A minibinder against the Helicobacter ATP synthase epsilon chain

The target, the epsilon chain of Helicobacter ATP synthase, presents a face built from β-strands and their connecting loops. Aromatic and aliphatic side chains lie there beside threonines and charged groups. A helical binder has to cover the nonpolar parts without paying too much to strip water from the polar ones.

The target sequence is: MEEMKVNITTPEGTIFDQEATSVTLPGIDGEFGVQYNHCDLVTLLKGGVIEIIKNDGAVELVAIDWGYAKVNAHSVDILAHGASALCGDVAQNLAKAKELLQKASMDNIGIASALYKLDKSANKA

The starting binder, 68 residues long, is: SKRKLSEKEIDELIEEVKEKFKDELEKNPDLGDQETRVKIFKYLREYAEKNGVEKRDAYFVGVLILFN

Folding the sequences together gives this model.
């Protein structure tokens, strides 16, 4: 099974710490995907949505305002200034995610794209 | 307005954080455990706010410590 350990940490706590088969990150130069055995990198993340496909195929979305990511063959480790996961109380967490994205230092097109992803996921839940 | 950290200040803050969280980092030297990561980034956020430093620079110190 080709899986990565994904961790998202903020000063408020751990937002995500599970295995995943794929992660899409809002990199400063554009969105990029990470799968098992990706080359090593450390990069800035801009405001946007981290999309995580877990080992069971379930999708989890985490909104962030900005951060850093370390990627290697076996793991993705993310440090975010602020983050909101769209699990648990979906309505409350969606509102928090939208507020976070609107306060993030990102352009209007990036904000609209992130909000679209969040609304689409919330309607499927 | 917030200021950037110099290279010397970054090095000094790295040593300060490593000393402060020495026992926690020795206990789990591979990226620190989840609780230690939170504590370090909370410390760095507070440092940035107290000292008028850009949070990106302070958080970069955490990256240098934890991401090797």
């Amino acid at each position: 099974m080709e899986e990565m350990k994904v961790n998202i940490t903020t000063p408020e706590g751990t937002i995500f710490d599970q295995e995943a088969t794929s992660v899409t990150l809002p990199g400063i130069d554009g969105e990029f995907g990470v799968q098992y055995n990706h080359c090593d990198l450390v990069t800035l993340l801009k405001g946007g949505v981290i999309e995580i496909i877990k080992n069971d195929g379930a999708v989890e979305l985490v909104a962030i305002d900005w951060g850093y990511a370390k990627v290697n063959a076996h793991s993705v480790d993310i440090l975010a200034h602020g983050a909101s996961a769209l699990c648990g109380d979906v309505a409350q967490n969606l509102a928090k995610a939208k507020e976070l994205l609107q306060k993030a230092s990102m352009d209007n097109i990036g904000i609209a794209s992130a909000l679209y992803k969040l609304d689409k996921s919330a309607n499927k839940a | 307005s917030k200021r950037k950290l110099s290279e010397k200040e970054i090095d000094e803050l790295i040593e300060e954080v490593k000393e402060k969280f020495k026992d926690e980092l020795e206990k789990n030297p591979d990226l620190g455990d989840q609780e230690t990561r939170v504590k370090i980034f909370k410390y760095l956020r507070e440092y940035a706010e107290k000292n008028g430093v850009e949070k990106r620079d302070a958080y970069f110190v955490g990256v240098l410590i934890l991401f090797n």

All structures and binding changes here are computed, and none has been confirmed by measurement.

The binder's second helix initially runs past target Asn7, Pro11, Gly13 and Asp17, while its third lies over target Trp66, Tyr68 and Leu79. Each variant is made from, and compared with, the best design so far, called the template. Swaps always refer to binder positions.

Variant 1. L31F/R37H/K55I changes three binder residues. Leu31, in a loop, grazes target Lys70 and Asp77. Arg37, on helix 2, hydrogen-bonds to target Asn7 and forms a salt bridge with Asp77. Lys55, on helix 3, rests on target Trp66. If these swaps are built in, the target is predicted to find the binder a looser partner, so they are dropped. Phe31 makes fuller contact with the same two residues and Ile55 stays on Trp66, but His37 only leans on target Leu79. Histidine is shorter than arginine and mostly uncharged, so the lost polar pairings are a plausible cause, although no swap is tested alone.

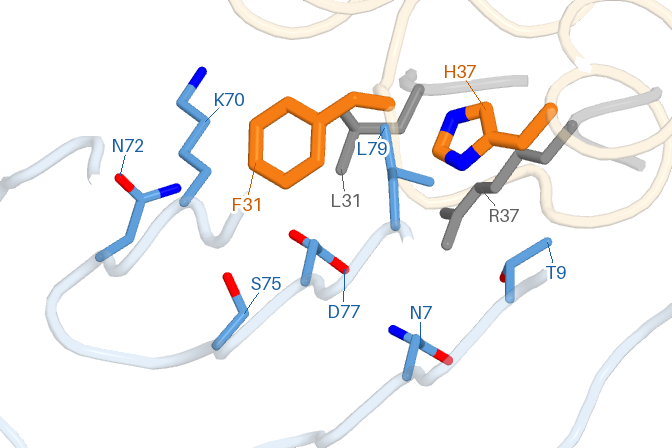
R37H and L31F near target Asn7, Lys70, Asp77 and Leu79, with old side chains gray, new ones orange and target residues blue. Only one of the repeated predictions is pictured each time, with dashes for its possible hydrogen bonds; the text counts only contacts that most of the models share.

Variant 2. V38R replaces a helix 2 valine that sits against target Gly13. With V38R, the binder is predicted to hold the target far less firmly, and the template stands. No reliable pose emerges, so the arginine's contacts are unknown. Glycine lets a partner come close to the backbone, and a long, charged side chain probably cannot be accommodated at such short range.

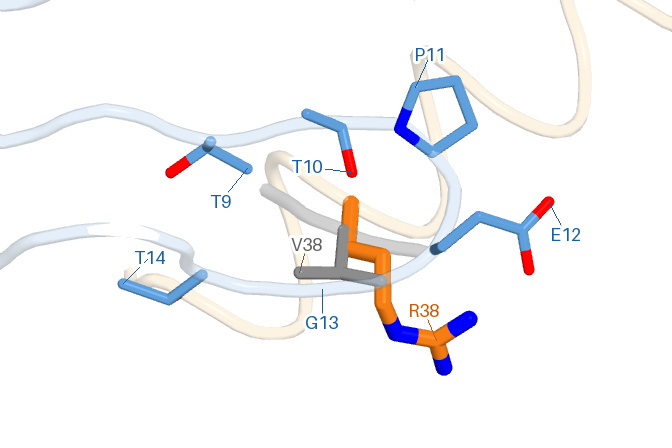
V38R beside the target stretch from Thr9 to Thr14.

Variant 3. Q34L alters a helix 2 glutamine that hydrogen-bonds to target Thr14 and Asp17 and also lies against the latter. Adding Q34L should make predicted binding tighter, and this variant becomes the template. Leu34 gives up both hydrogen bonds and rests on target Asn7 and Asp17. Elsewhere, binder Arg37, Val38 and Phe67 pick up target Leu79, Thr9 and Val42 respectively, while binder Phe41 leaves Pro11. Exposed hydrogen bonds compete with water and may be worth less here than a nonpolar side chain that seats the helix well.

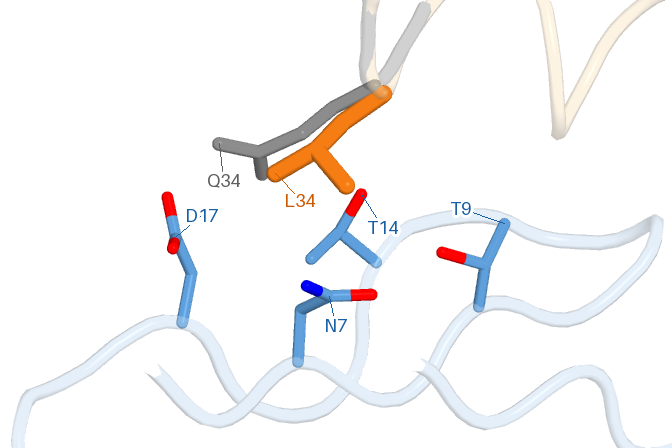
Q34L near target Asn7, Thr9, Thr14 and Asp17, with the old binder laid onto the new pose.

Variant 4. Next comes F41L/K55V. Binder Phe41, on helix 2, now touches only target Leu79, and Lys55 lies on target Trp66. The pair is predicted to help binding and is carried forward. Leu41 reaches target Thr9, Thr10 and Pro11 as well as Leu79, and Val55 adds target His81. Binder Tyr59 also gains target Tyr68, Leu79 and a hydrogen bond to the Ala80 backbone, though binder Arg56 loses its backbone hydrogen bond to Tyr68. A branched leucine may fit between strand and loop better than a flat ring, but this comparison cannot divide the credit.

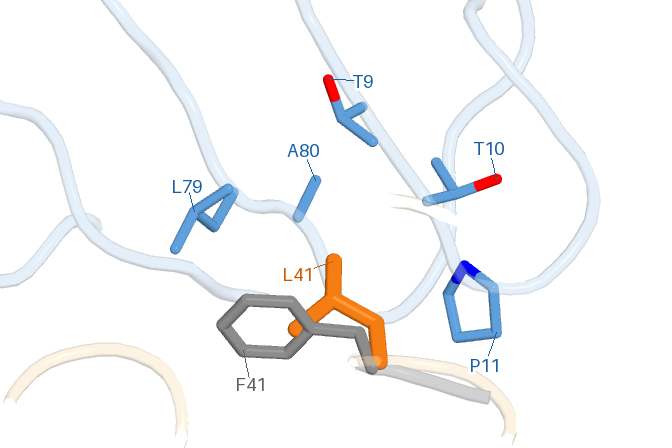
F41L among target Thr9, Thr10, Pro11, Leu79 and Ala80.

Variant 5. V17T/Y59M/L64K combines one interface swap with two at positions lacking steady target contact, Val17 on helix 1 and Leu64 on helix 3. Binder Tyr59, also on helix 3, touches target Pro11, Trp66, Tyr68, Leu79, Ala80 and His81, and hydrogen-bonds to the backbone of the last two. Provided all three swaps are present, the binder's hold is predicted to tighten, making this the new template. Met59 keeps only Trp66 and His81, and Thr17 and Lys64 stay off the target. Binder Val55 also loses Trp66, and binder Phe60 loses Tyr68. The contacts do not explain the gain, and none of the swaps can be singled out.

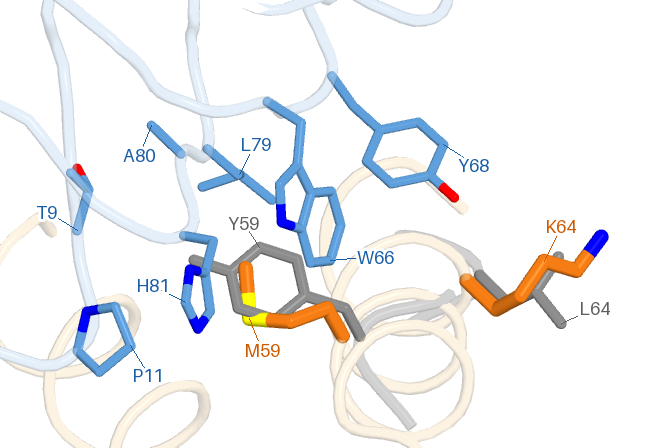
Y59M and L64K, with target Pro11, Trp66, Tyr68, Leu79 and His81 among the residues drawn.

Variant 6. R45F exchanges a helix 2 arginine lying on target Pro11 for an aromatic residue. With R45F introduced, predicted affinity holds roughly steady, and the template is retained. Phe45 keeps Pro11 and adds target His81, while binder Met59 spreads onto target Tyr68, Leu79 and Ala80. The arginine's carbon chain and the ring seem to cover the proline about equally well, so the charge appears dispensable.

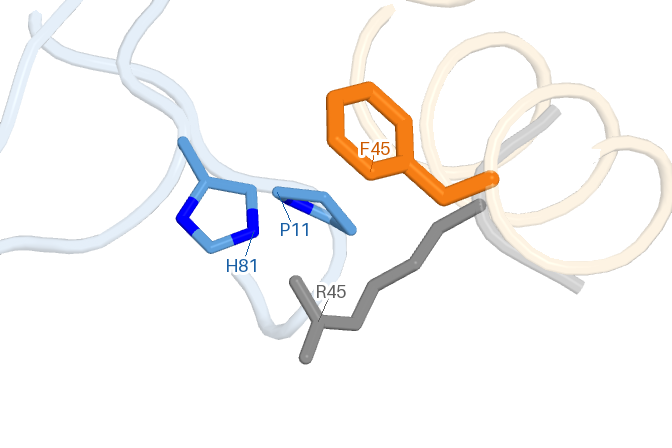
R45F beside target Pro11 and His81.

Variant 7. D23E/L31G/N68Q removes the side chain of binder Leu31, which now rests on target Asp77. Binder Asp23, on helix 1, and Asn68, at the C-terminus, have no steady partners. If these swaps are made, the target is expected to find the binder an essentially unchanged partner, and they are not kept. Gly31 and Glu23 make no lasting contact, while Gln68 forms a backbone-mediated hydrogen bond with target Lys70. Either the leucine contributes little or the new bond offsets its loss.

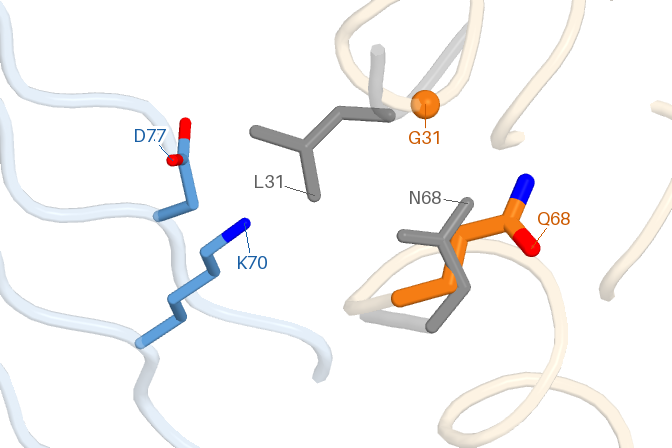
L31G and N68Q near target Lys70 and Asp77.

Variant 8. R56W/F60Y/F67W enlarges three helix 3 residues. Binder Arg56 lies on target Trp66, Phe60 only brushes target Tyr68, and Phe67 nestles among target Val42, Tyr68, Ala69, Lys70, Asp77 and Leu79. With these swaps, the modelled binder holds the target far less firmly, and the template stays. Trp56 adds target Leu44, Tyr60 remains marginal, and Trp67 keeps all the phenylalanine's neighbors. Binder Leu31 and Val55 slip off target Asp77 and His81, though Val55 regains Trp66. These modest shifts hardly explain so large a loss. Crowding is possible, but cannot be pinned on one swap.

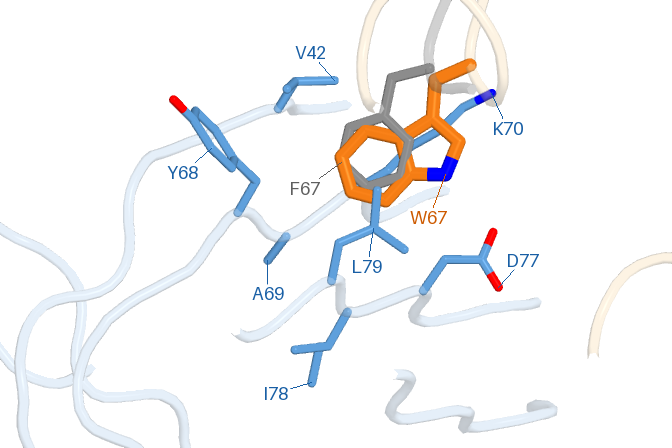
F67W among target Val42, Tyr68, Ala69, Lys70, Asp77 and Leu79.

Variant 9. G62A puts a methyl group on a helix 3 glycine that has no steady target contact. Adding G62A should leave predicted binding little different, so it is not adopted. Ala62 just grazes target Leu79, and binder Met59 picks up target Tyr68 and Ala80. Alanine generally favors helices more than glycine does, but here it probably covers too little of the target to matter.

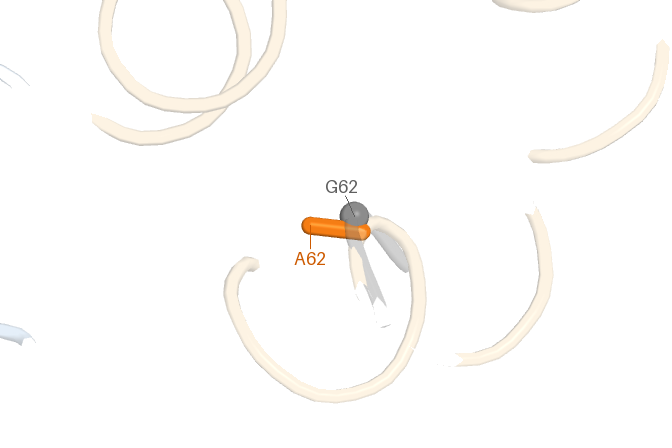
G62A, with no target residue close enough to be drawn.

Variant 10. Consider F67I on its own, replacing the binder ring that spans target Val42, Tyr68, Ala69, Lys70, Asp77 and Leu79. It is predicted to hurt binding and is discarded. Ile67 keeps Val42, Lys70 and Leu79 but no longer reaches Tyr68, Ala69 or Asp77. Being nonpolar is apparently not enough, and the breadth and shape of the phenyl ring seem to suit this patch.

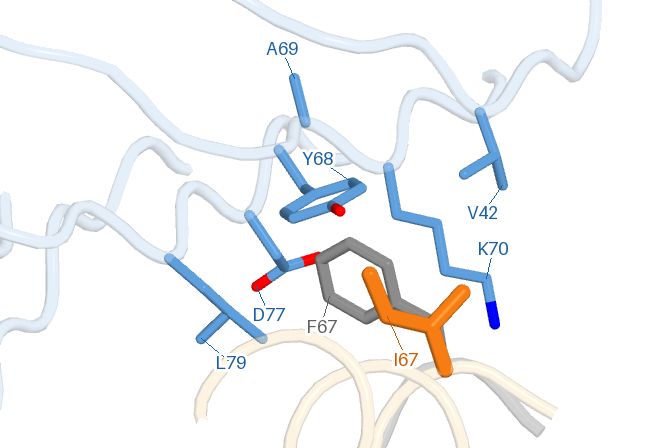
F67I among target Val42, Tyr68, Ala69, Lys70, Asp77 and Leu79.

Variant 11. D33S/N68Q changes two binder loop residues, neither in steady contact with the target. Provided both swaps are present, the predicted hold stays about the same, as does the template. Neither new residue engages the target, and binder Phe67 loses target Val42. The hydrogen bond that Gln68 makes in variant 7 does not recur, suggesting that it is not a dependable contact.

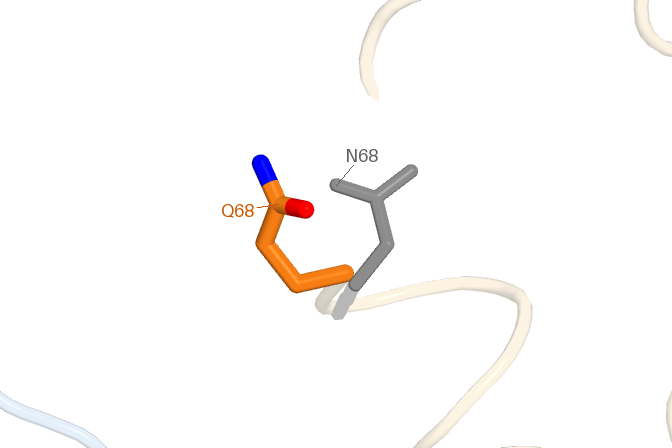
N68Q, with no target residue near enough to appear.

Variant 12. K27A/G62A pairs the alanine at position 62 with a swap at binder Lys27, on helix 1. Neither original residue touches the target consistently. With the pair introduced, computed affinity holds about steady, and neither swap is carried forward. Ala27 stays clear of the target, while Ala62 and Met59 behave as in variant 9. Both positions appear to tolerate alanine without benefiting from it.

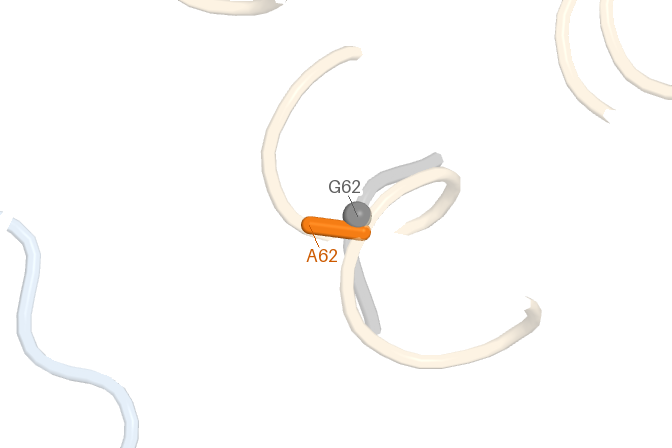
G62A in this variant, with no target residue within drawing range.

Variant 13. V38E/V55Y/F67I alters binder Val38, which lies on target Thr9 and Gly13, Val55, which touches target His81, and Phe67, in its broad patch around target Tyr68 and Leu79. If these swaps are built in, the target is predicted to find the binder a much looser partner, and the template is kept. Glu38 stays on Gly13, leaves Thr9 and hydrogen-bonds to the side chain and backbone of target Thr14. Tyr55 keeps His81, and Ile67 loses the same contacts as in variant 10. F67I alone costs less, so the other swaps probably add to the damage. Given variant 2, a longer, charged residue at position 38 is the likelier suspect, despite its hydrogen bonds.

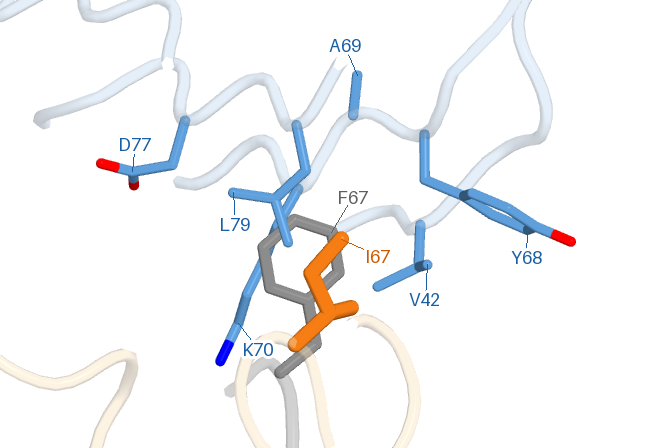
F67I in this variant, with target Val42, Tyr68, Ala69, Lys70, Asp77 and Leu79.

Variant 14. V55K restores the starting lysine in place of the binder valine touching target His81. With V55K, the binder is predicted to hold the target about as firmly, so the template keeps its valine. Lys55 also rests on His81, and binder Met59 gains target Tyr68 and Ala80. This tolerance suggests that F41L supplies most of the gain in variant 4, although the surrounding sequence has since changed.

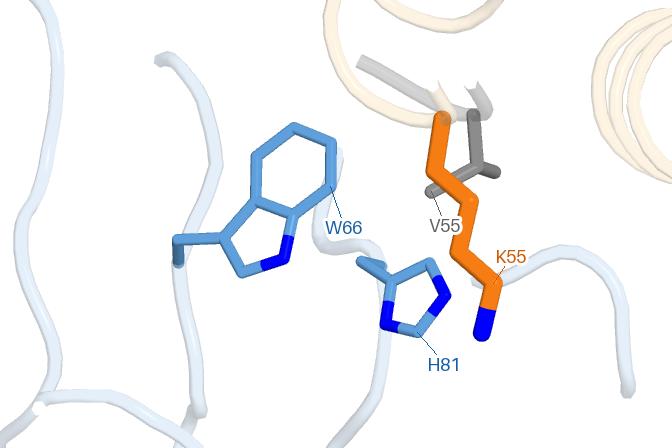
V55K near target Trp66 and His81.

Variant 15. I40V trims a helix 2 isoleucine that has no steady contact with the target. Adding I40V should make no appreciable difference to predicted binding, and it is left out. Val40 is likewise off the interface, and the binder presumably absorbs the loss of one carbon without shifting its contact residues.

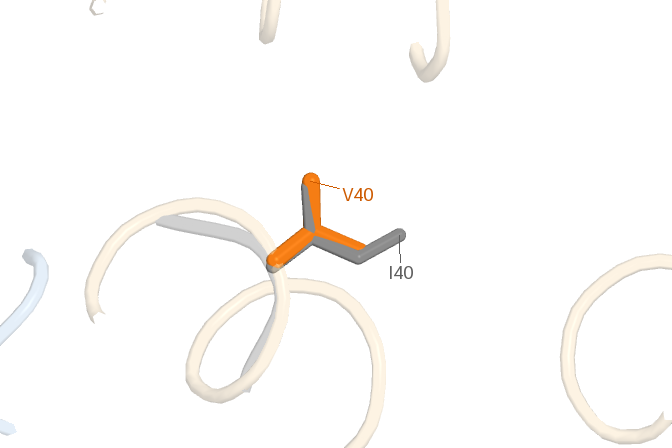
I40V, with no target residue close enough to be shown.

Variant 16. Take L34Q/K42G/L66M. On helix 2, binder Leu34 lies on target Asn7 and Asp17, and Lys42 touches target Pro11. On helix 3, binder Leu66 rests on target Leu79. The combination is predicted to hurt binding and is set aside. Gln34 hydrogen-bonds to Asn7 and stays on Asp17, Gly42 scarcely reaches Pro11, and Met66 keeps Leu79. Binder Val38 and Phe67 lose target Thr9 and Val42, contacts that arrive with Q34L. Reversing that swap plausibly contributes, and a glycine may also loosen the helix.

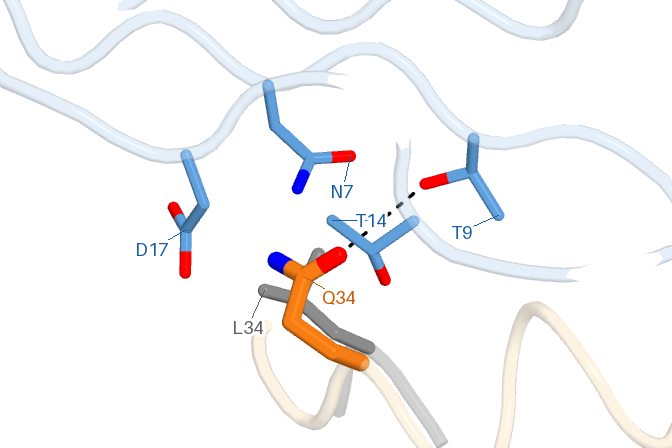
L34Q near target Asn7, Thr9, Thr14 and Asp17.

The best design overall is variant 5, which carries V17T/Q34L/F41L/K55V/Y59M/L64K. It is predicted to bind far better than the starting binder, and its interface is modelled with confidence.

Its sequence is: SKRKLSEKEIDELIEETKEKFKDELEKNPDLGDLETRVKILKYLREYAEKNGVEVRDAMFVGVKILFN

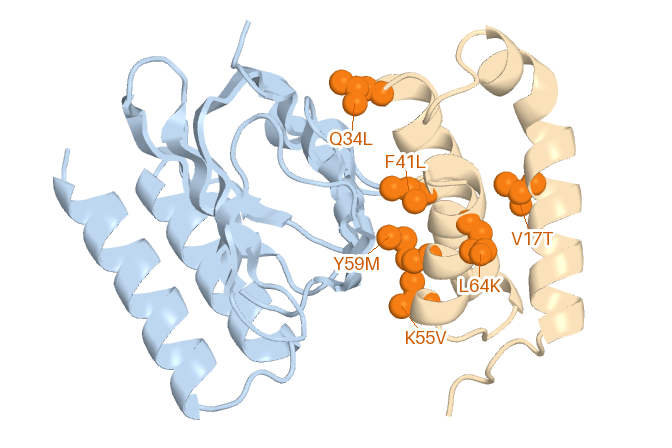
The final complex, with the target pale blue, the binder pale orange and side chains that differ from the start as orange spheres.

The predictions favor compact nonpolar side chains along binder helix 2: leucine at 34 over target Asn7 and Asp17, valine at 38 against Thr9 and Gly13, and probably leucine at 41 between Pro11 and Leu79. Among these, binder Arg37 appears worth keeping for its bonds to target Asn7 and Asp77. On helix 3, they favor phenylalanine at 67, spanning the patch around target Val42, Tyr68 and Leu79, flanked by binder Val63 and Leu66. Binder Arg56 and Met59 cover target Trp66, though neither is tested alone. Positions 45 and 55 accept either a basic or a nonpolar residue.

The predictions disfavor long, charged side chains at 38, isoleucine at 67, and enlarging 56, 60 and 67 together. Against this target, they tend to reward a close fit more than added bulk or extra hydrogen bonds.